The target was an Hpt domain-containing protein from uncultured Sulfitobacter sp., possibly a single domain of it.

Target sequence: MKEPLEAAPEQSAVKAFSRMAPATVAEMLTIFPEEKLVDLVRKYVTDTSERLAKITEAGAAHDAKTIGEQAHSIKGSSLVLGFTDMAELARALEHRAREGQPCDDIISQIRSELADLVTCL

Starting nanobody (VHH), numbered sequentially along the chain: QVQLQESGGGLVQAGGSLRLSCAAAGRTFDIALYGWFRQAPGKEREFVGTMLPFFDSIYYADSVKGRFIISRDNAKNTVYLQMNSLKPEDTAVYYCAALRVDDATGAPSLYWGQGTQVTVSS

All structures and binding effects described here were inferred by computation, and none was measured.

The first variant changed Leu110 to Asn in the binder's CDR3. Taken alone, this variant was predicted to bind the target about as tightly as the starting design. Leu110 had rested against the target's Ile31, whereas Asn110 formed a hydrogen bond with the target's Glu27. Elsewhere, the binder's Phe55 lost contact with target Leu40. The new polar contact may have roughly offset the lost hydrophobic ones, and the starting design remained the best design so far.

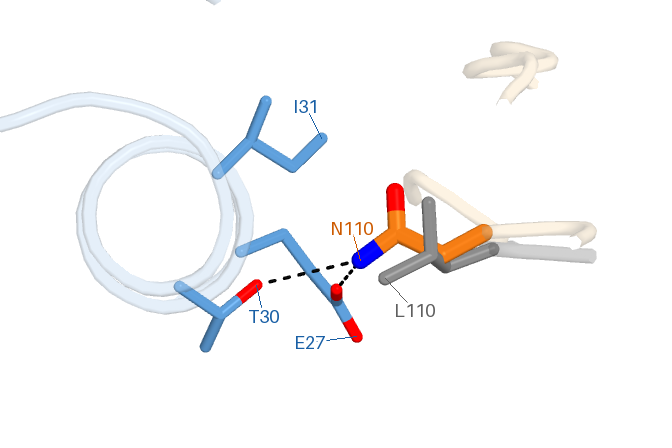
Leu110 to Asn near target Glu27, Thr30 and Ile31, with the old side chain in gray, the new one in orange and the target's residues in blue. Only one of the repeated predictions is pictured each time, with dashes for its possible hydrogen bonds; the text goes by what most predictions agree on, which may be fewer bonds.

In CDR2, Leu52 was changed to Asn. The predicted effect of this substitution was much weaker binding. Leu52 had made a hydrophobic contact with Leu40 of the target, and the variant could not be placed on the target with confidence. Asparagine is close to leucine in size, but its amide needs hydrogen-bond partners that a leucine side chain cannot supply, which suggested that this site needed a nonpolar residue. Leu52 was retained.

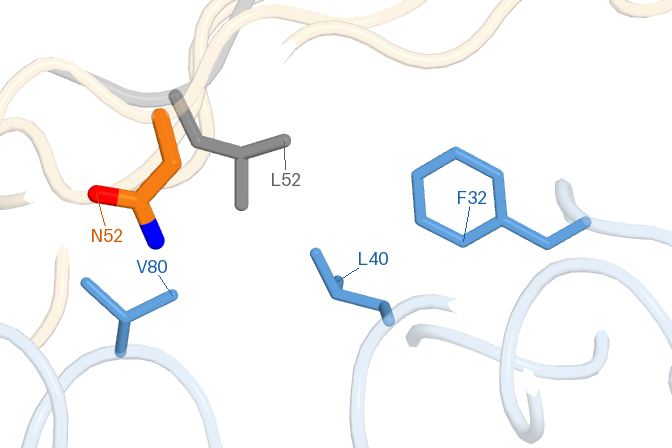
Leu52 to Asn, with target Phe32, Leu40 and Val80.

Three CDR3 substitutions were then combined: Leu99 to Ala, Asp103 to Ser and Pro108 to Ser. Predicted binding by this variant trailed that of the best design so far. Leu99 had lain against target Met28 and Pro108 against target Ala23 and Glu27, while Asp103 had engaged target Arg91 through a salt bridge and a backbone hydrogen bond. No reliable binding mode emerged for the variant. Removing nonpolar surface and a charge together may have loosened the loop's hold, but the individual effects could not be separated. None of the three was kept.

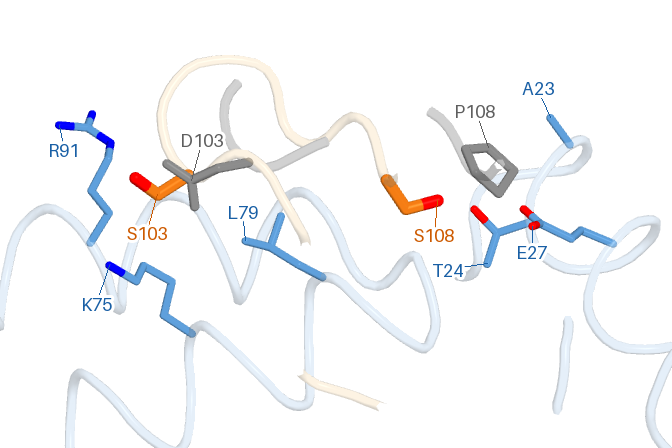
Asp103 to Ser and Pro108 to Ser, with target Ala23, Thr24, Glu27, Lys75, Leu79 and Arg91.

Another CDR3 variant paired Pro108 to Leu with Leu110 to Asn. It was expected to bind about as tightly as the best design so far. Leu108 only grazed target Glu27, giving up the proline's contact with target Ala23, and Asn110 had no consistent partner. The binder's Asp103 gained a salt bridge with target Lys75, while its Leu33 came away from target Met28 and Ile31. These changes may have balanced out, and the original contacts of positions 108 and 110 appeared dispensable. The pair was not carried forward.

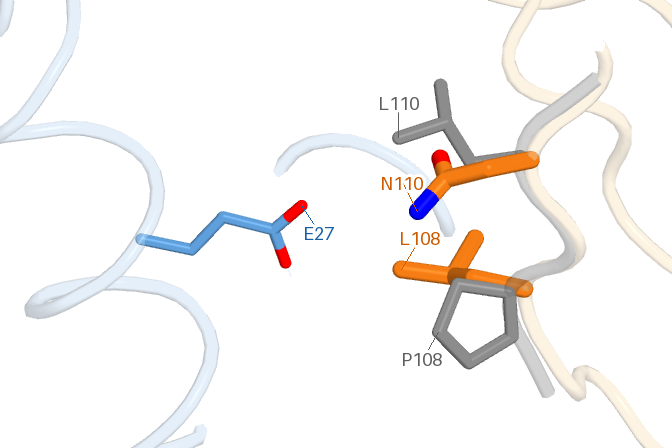
Pro108 to Leu and Leu110 to Asn near target Glu27, with the old binder superimposed on the new pose.

Leu99 of CDR3 was next changed to Arg. The computed effect was that binding became neither stronger nor weaker. In place of the leucine's contact with target Met28, Arg99 formed a salt bridge with target Glu27 and a hydrogen bond to the backbone of target Val80. The binder's Pro108 meanwhile lost its contacts with target Ala23 and Glu27. Arginine can reach polar partners beyond the range of leucine, but here those gains seemed only to repay the lost packing. The best design so far was unchanged.

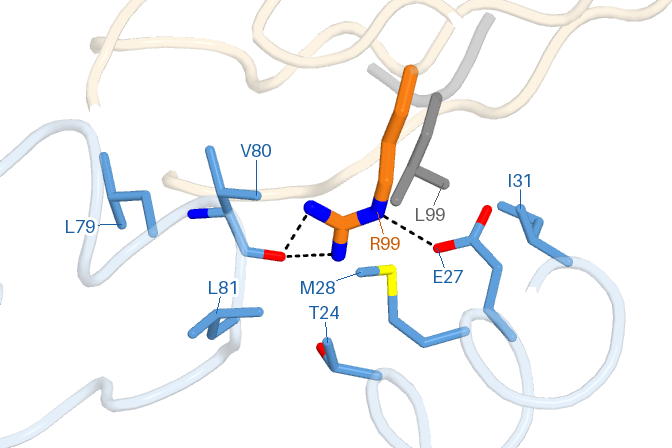
Leu99 to Arg, with target Thr24, Glu27, Met28, Ile31, Leu79, Val80 and Leu81.

Leu33 to Gln in CDR1 was combined with Phe55 to Tyr in CDR2. Modelled binding by this variant fell below that of the best design so far. The binder's Leu33 had sat against target Met28, Ile31 and Phe32, and its Phe55 against target Leu40, Tyr44, Ser77 and Leu81. The variant's position on the target was uncertain. Each substitution brought a polar group to a largely nonpolar surface, so either or both could have been responsible. Neither was adopted.

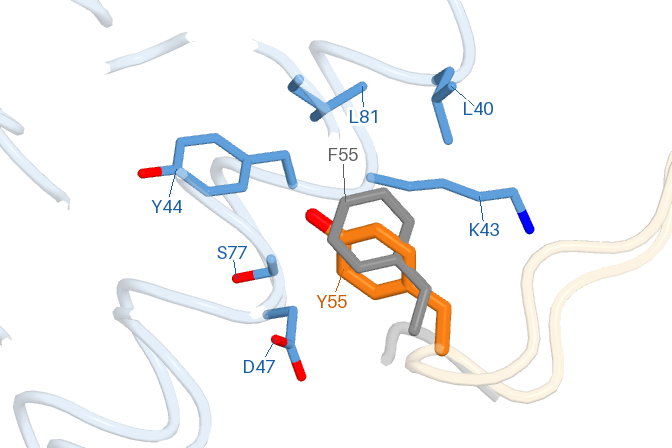
Phe55 to Tyr, with target Leu40, Lys43, Tyr44, Asp47, Ser77 and Leu81.

A further variant carried Leu52 to Lys and Phe55 to Gln in CDR2, together with Val101 to Phe in CDR3. It was predicted to bind much less tightly than the best design so far. The original residues had covered target Leu40, the patch around target Tyr44 and Leu81, and target Leu79, respectively, and no dependable model of the new complex was obtained. The result was consistent with the earlier sensitivity of position 52 to a polar side chain, although the glutamine or the bulkier phenylalanine could also have contributed. The variant was discarded.

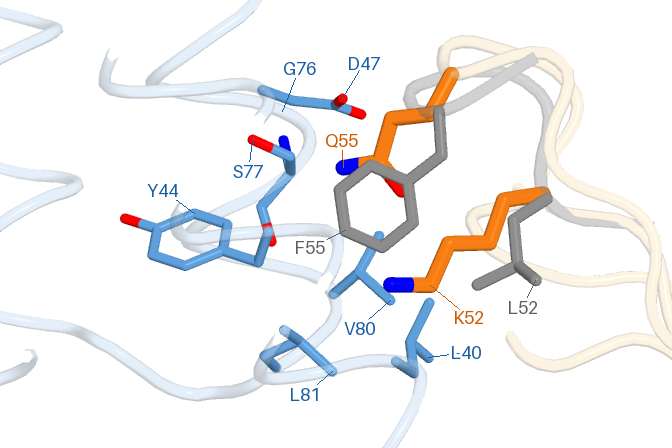
Phe55 to Gln and Leu52 to Lys, with the variant superimposed on the earlier design's pose beside target Leu40, Tyr44, Asp47, Gly76, Ser77, Val80 and Leu81.

Thr50 to Ile and Ser57 to Arg in CDR2 were tested with Val101 to Gly in CDR3. Their predicted joint effect was weaker binding. Thr50 had touched target Phe32, Ser57 had just reached target Lys43, and Val101 had leaned on target Leu79. The variant had no well-defined binding mode, so any explanation was tentative. Arginine would have put a positive charge near that lysine, glycine removed a nonpolar side chain, and isoleucine added bulk at an existing contact. All three were dropped.

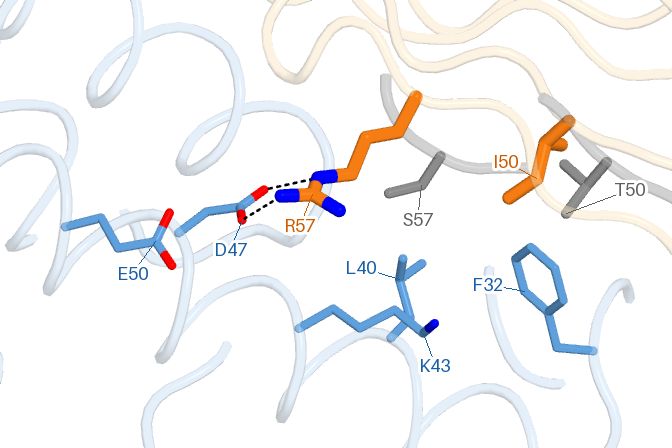
Thr50 to Ile and Ser57 to Arg, with target Phe32, Leu40, Lys43, Asp47 and Glu50.

One variant spanned all three loops, with Leu33 to Thr in CDR1, Thr50 to Met in CDR2 and Gly106 to Asn in CDR3. Its computed binding lagged behind that of the best design so far. Binder positions 33 and 50 had both contacted target Phe32, and Gly106 had been at the edge of target Thr24. Again, the complex could not be modelled with confidence. A more polar residue at 33 and a larger one at 50 had each appeared in an earlier variant with weaker predicted binding, but neither was tested alone. The starting design was retained.

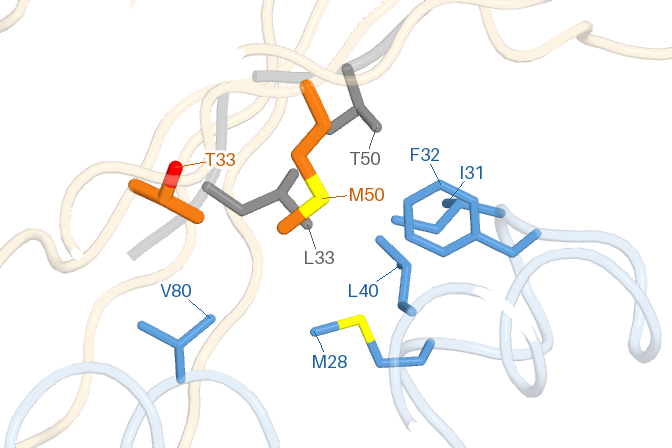
Leu33 to Thr and Thr50 to Met, with target Met28, Ile31, Phe32, Leu40 and Val80.

Tyr59 to His in CDR2 was paired with Asp103 to Glu in CDR3. This variant was predicted to hold the target about as tightly as the best design so far. His59 kept only a trace of the tyrosine's contact with target Leu40. Glu103 lost the aspartate's salt bridge and backbone hydrogen bond to target Arg91 and merely brushed target Leu79. The contacts did not explain why these losses were tolerated, although both substitutions were chemically conservative. Neither was carried forward.

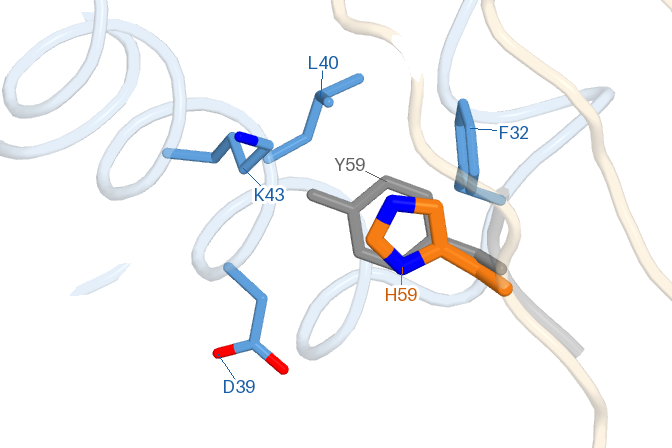
Tyr59 to His, with target Phe32, Asp39, Leu40 and Lys43.

In the binder's CDR1, Ala32 was changed to Gly. The predicted effect was stronger binding. The alanine's methyl group had pressed against target Val80, which the glycine scarcely contacted, and the binder's Asp103 gained a salt bridge with target Lys75. Removing the side chain may have relieved crowding or freed the backbone, letting the neighbouring loops settle more favorably. This variant became the best design so far.

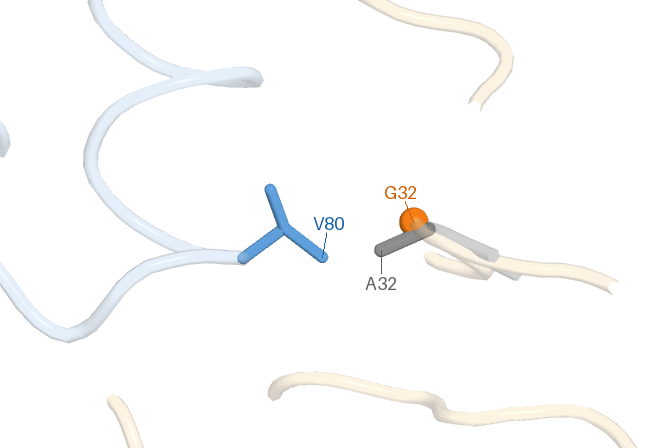
Ala32 to Gly beside target Val80.

On the Gly32 background, Phe55 to Leu and Ser57 to Asp were introduced together in CDR2. Predicted binding by this variant far surpassed that of the best design so far. Leu55 preserved the phenylalanine's contacts with target Tyr44, Ser77 and Leu81, and exchanged target Lys43 for Asp47. Whereas Ser57 had hardly reached target Lys43, Asp57 formed salt bridges with both Lys36 and Lys43 and lay against Leu40 and Lys43, despite the like charge of target Asp39 nearby. The binder's framework residue Phe47 also gained a contact with target Ile31. Matching the lysines with an acid while keeping position 55 nonpolar offered a plausible explanation, though neither substitution was isolated. Both were carried forward.

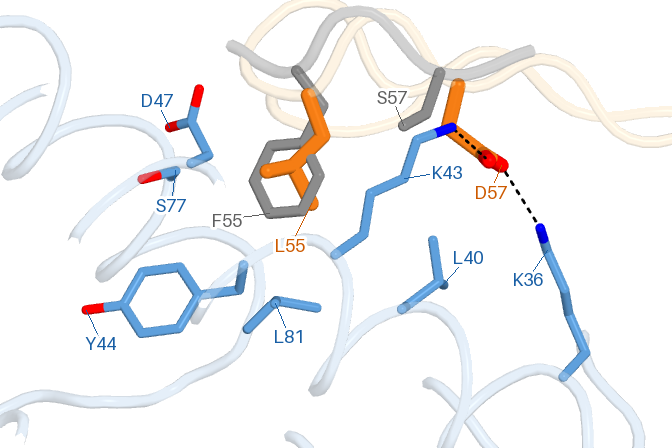
Phe55 to Leu and Ser57 to Asp, with target Lys36, Leu40, Lys43, Tyr44, Asp47, Ser77 and Leu81.

Asp102 to Glu, Pro108 to Leu and Leu110 to Asp were then added in CDR3. Taken together, they were predicted to give tighter binding than the best design so far. Asp102 had only skimmed target Leu79, but the longer Glu102 lay along it and formed salt bridges with target Lys75 and Arg91. Positions 108 and 110 had both been marginally in touch with target Glu27; Leu108 now met target Leu79, and Asp110 had no stable partner.

The binder also shifted on the target. Its Phe29 gained packing and a backbone hydrogen bond with target His72, its Leu33 moved from target Met28 and Phe32 to Val80, and its Phe54 left target Ser77. The glutamate's reach may have helped, but the gain could not be assigned to one substitution, and Leu108 had earlier been part of a neutral pair. This variant became the best design so far.

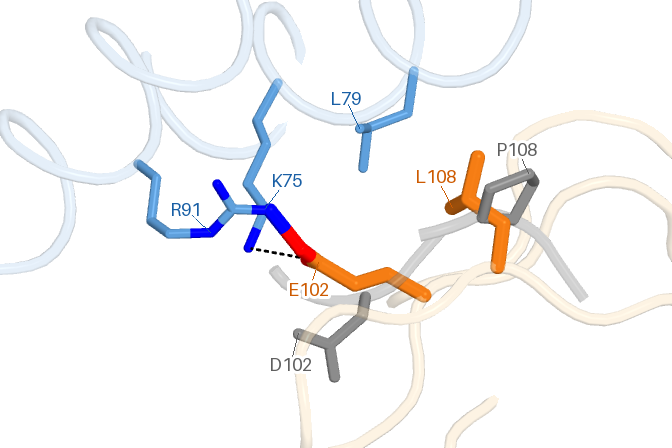
Asp102 to Glu and Pro108 to Leu, with target Lys75, Leu79 and Arg91 and the old binder superimposed on the new pose.

Tyr59 of CDR2 was changed to Leu. The expected effect was much weaker binding. In this background, the tyrosine had contacted target Phe32, Pro33 and Lys36; leucine kept Phe32 and Lys36 but traded Pro33 for Leu40. The binder's Phe29 lost its hold on target His72 and its Phe47 moved from target Ile31 to Phe32, while its Leu33 and Phe37 gained contacts with target Phe32 and Ile31, respectively. A flat ring may have been needed against the target loop bearing Phe32 and Pro33, which would also fit the earlier tolerance of histidine. Tyr59 was retained.

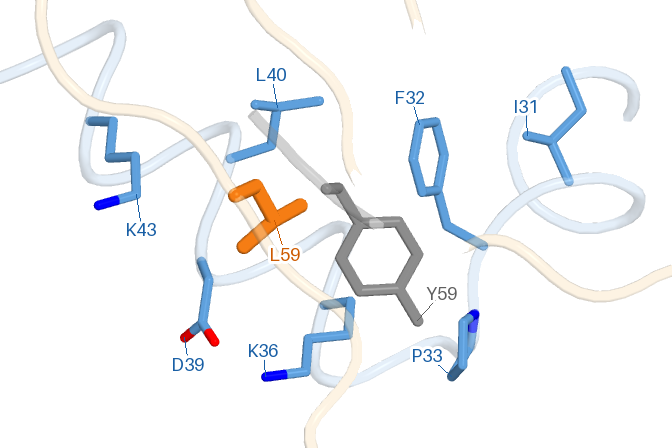
Tyr59 to Leu, with target Ile31, Phe32, Pro33, Lys36, Asp39, Leu40 and Lys43.

The binder's Gly32, in CDR1, was changed to Ile. Modelled binding by this variant trailed that of the best design so far. The glycine had made little contact with target Val80, whereas Ile32 reached target Gly76, Leu79 and Val80, and binder residues 52, 54 and 55 also gained packing. However, the binder's Phe54 lost its backbone hydrogen bond to target Arg51, and its Arg100 lost both packing and a hydrogen bond with target Thr24. Since glycine had also outperformed alanine, bulk here probably displaced better interactions elsewhere. Gly32 was kept.

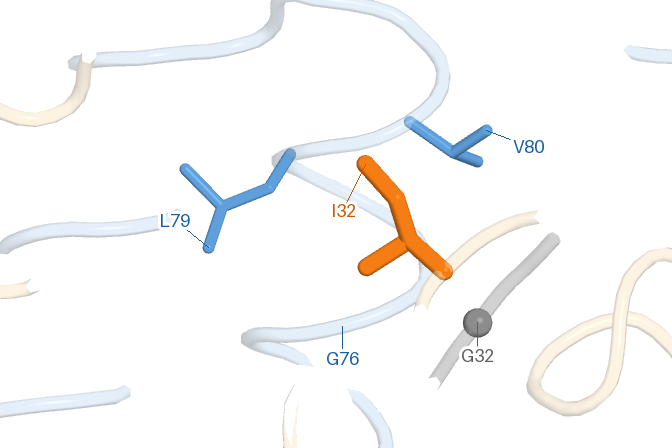
Gly32 to Ile, with target Gly76, Leu79 and Val80.

The best design overall carried Ala32 to Gly, Phe55 to Leu, Ser57 to Asp, Asp102 to Glu, Pro108 to Leu and Leu110 to Asp. Its interface was modelled with confidence, and it was predicted to bind far more strongly than the starting design.

Final sequence: QVQLQESGGGLVQAGGSLRLSCAAAGRTFDIGLYGWFRQAPGKEREFVGTMLPFLDDIYYADSVKGRFIISRDNAKNTVYLQMNSLKPEDTAVYYCAALRVEDATGALSDYWGQGTQVTVSS

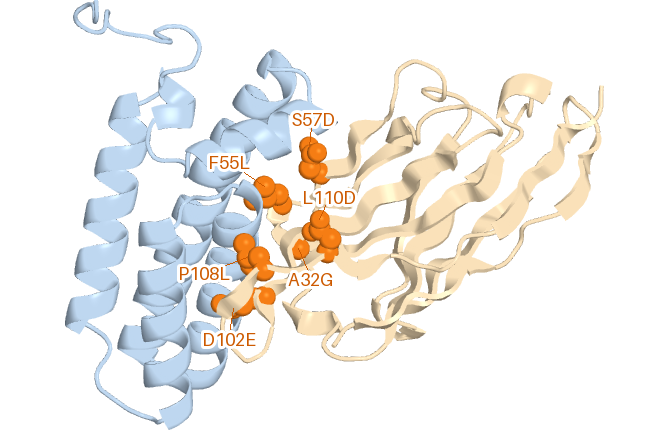
The whole final complex, with the target in pale blue, the binder in pale orange and the side chains that differ from the start as orange spheres.

Overall, the predictions favored a binder that covered the target's nonpolar helical surface and placed acids at the basic residues bordering it. The preferred designs had Asp57 facing target Lys36 and Lys43, and Glu102 facing target Lys75 and Arg91, although each arrived with other substitutions. Nonpolar coverage came from the binder's Leu55 at target Tyr44, Leu33 at Val80, Leu108 at Leu79 and Phe47 at Ile31, with Thr50 and an aromatic ring at position 59 against the target's Phe32 loop. The binder's Phe29 and Phe54 flanked target His72 and made backbone hydrogen bonds to His72 and Arg51, respectively, while its Arg100 engaged target Thr24, Glu27 and the backbone of Leu79 and Val80. Glycine was favored at binder position 32, whereas positions 99 and 110 tolerated polar residues.

The predictions argued most directly against a polar residue at binder position 52, leucine at 59 and bulk at 32. On the weaker evidence of combined substitutions, they also disfavored polar residues at 33 and 55, larger ones at 50 and a positive charge at 57. Added contacts did not improve predicted binding when they came at the expense of established ones.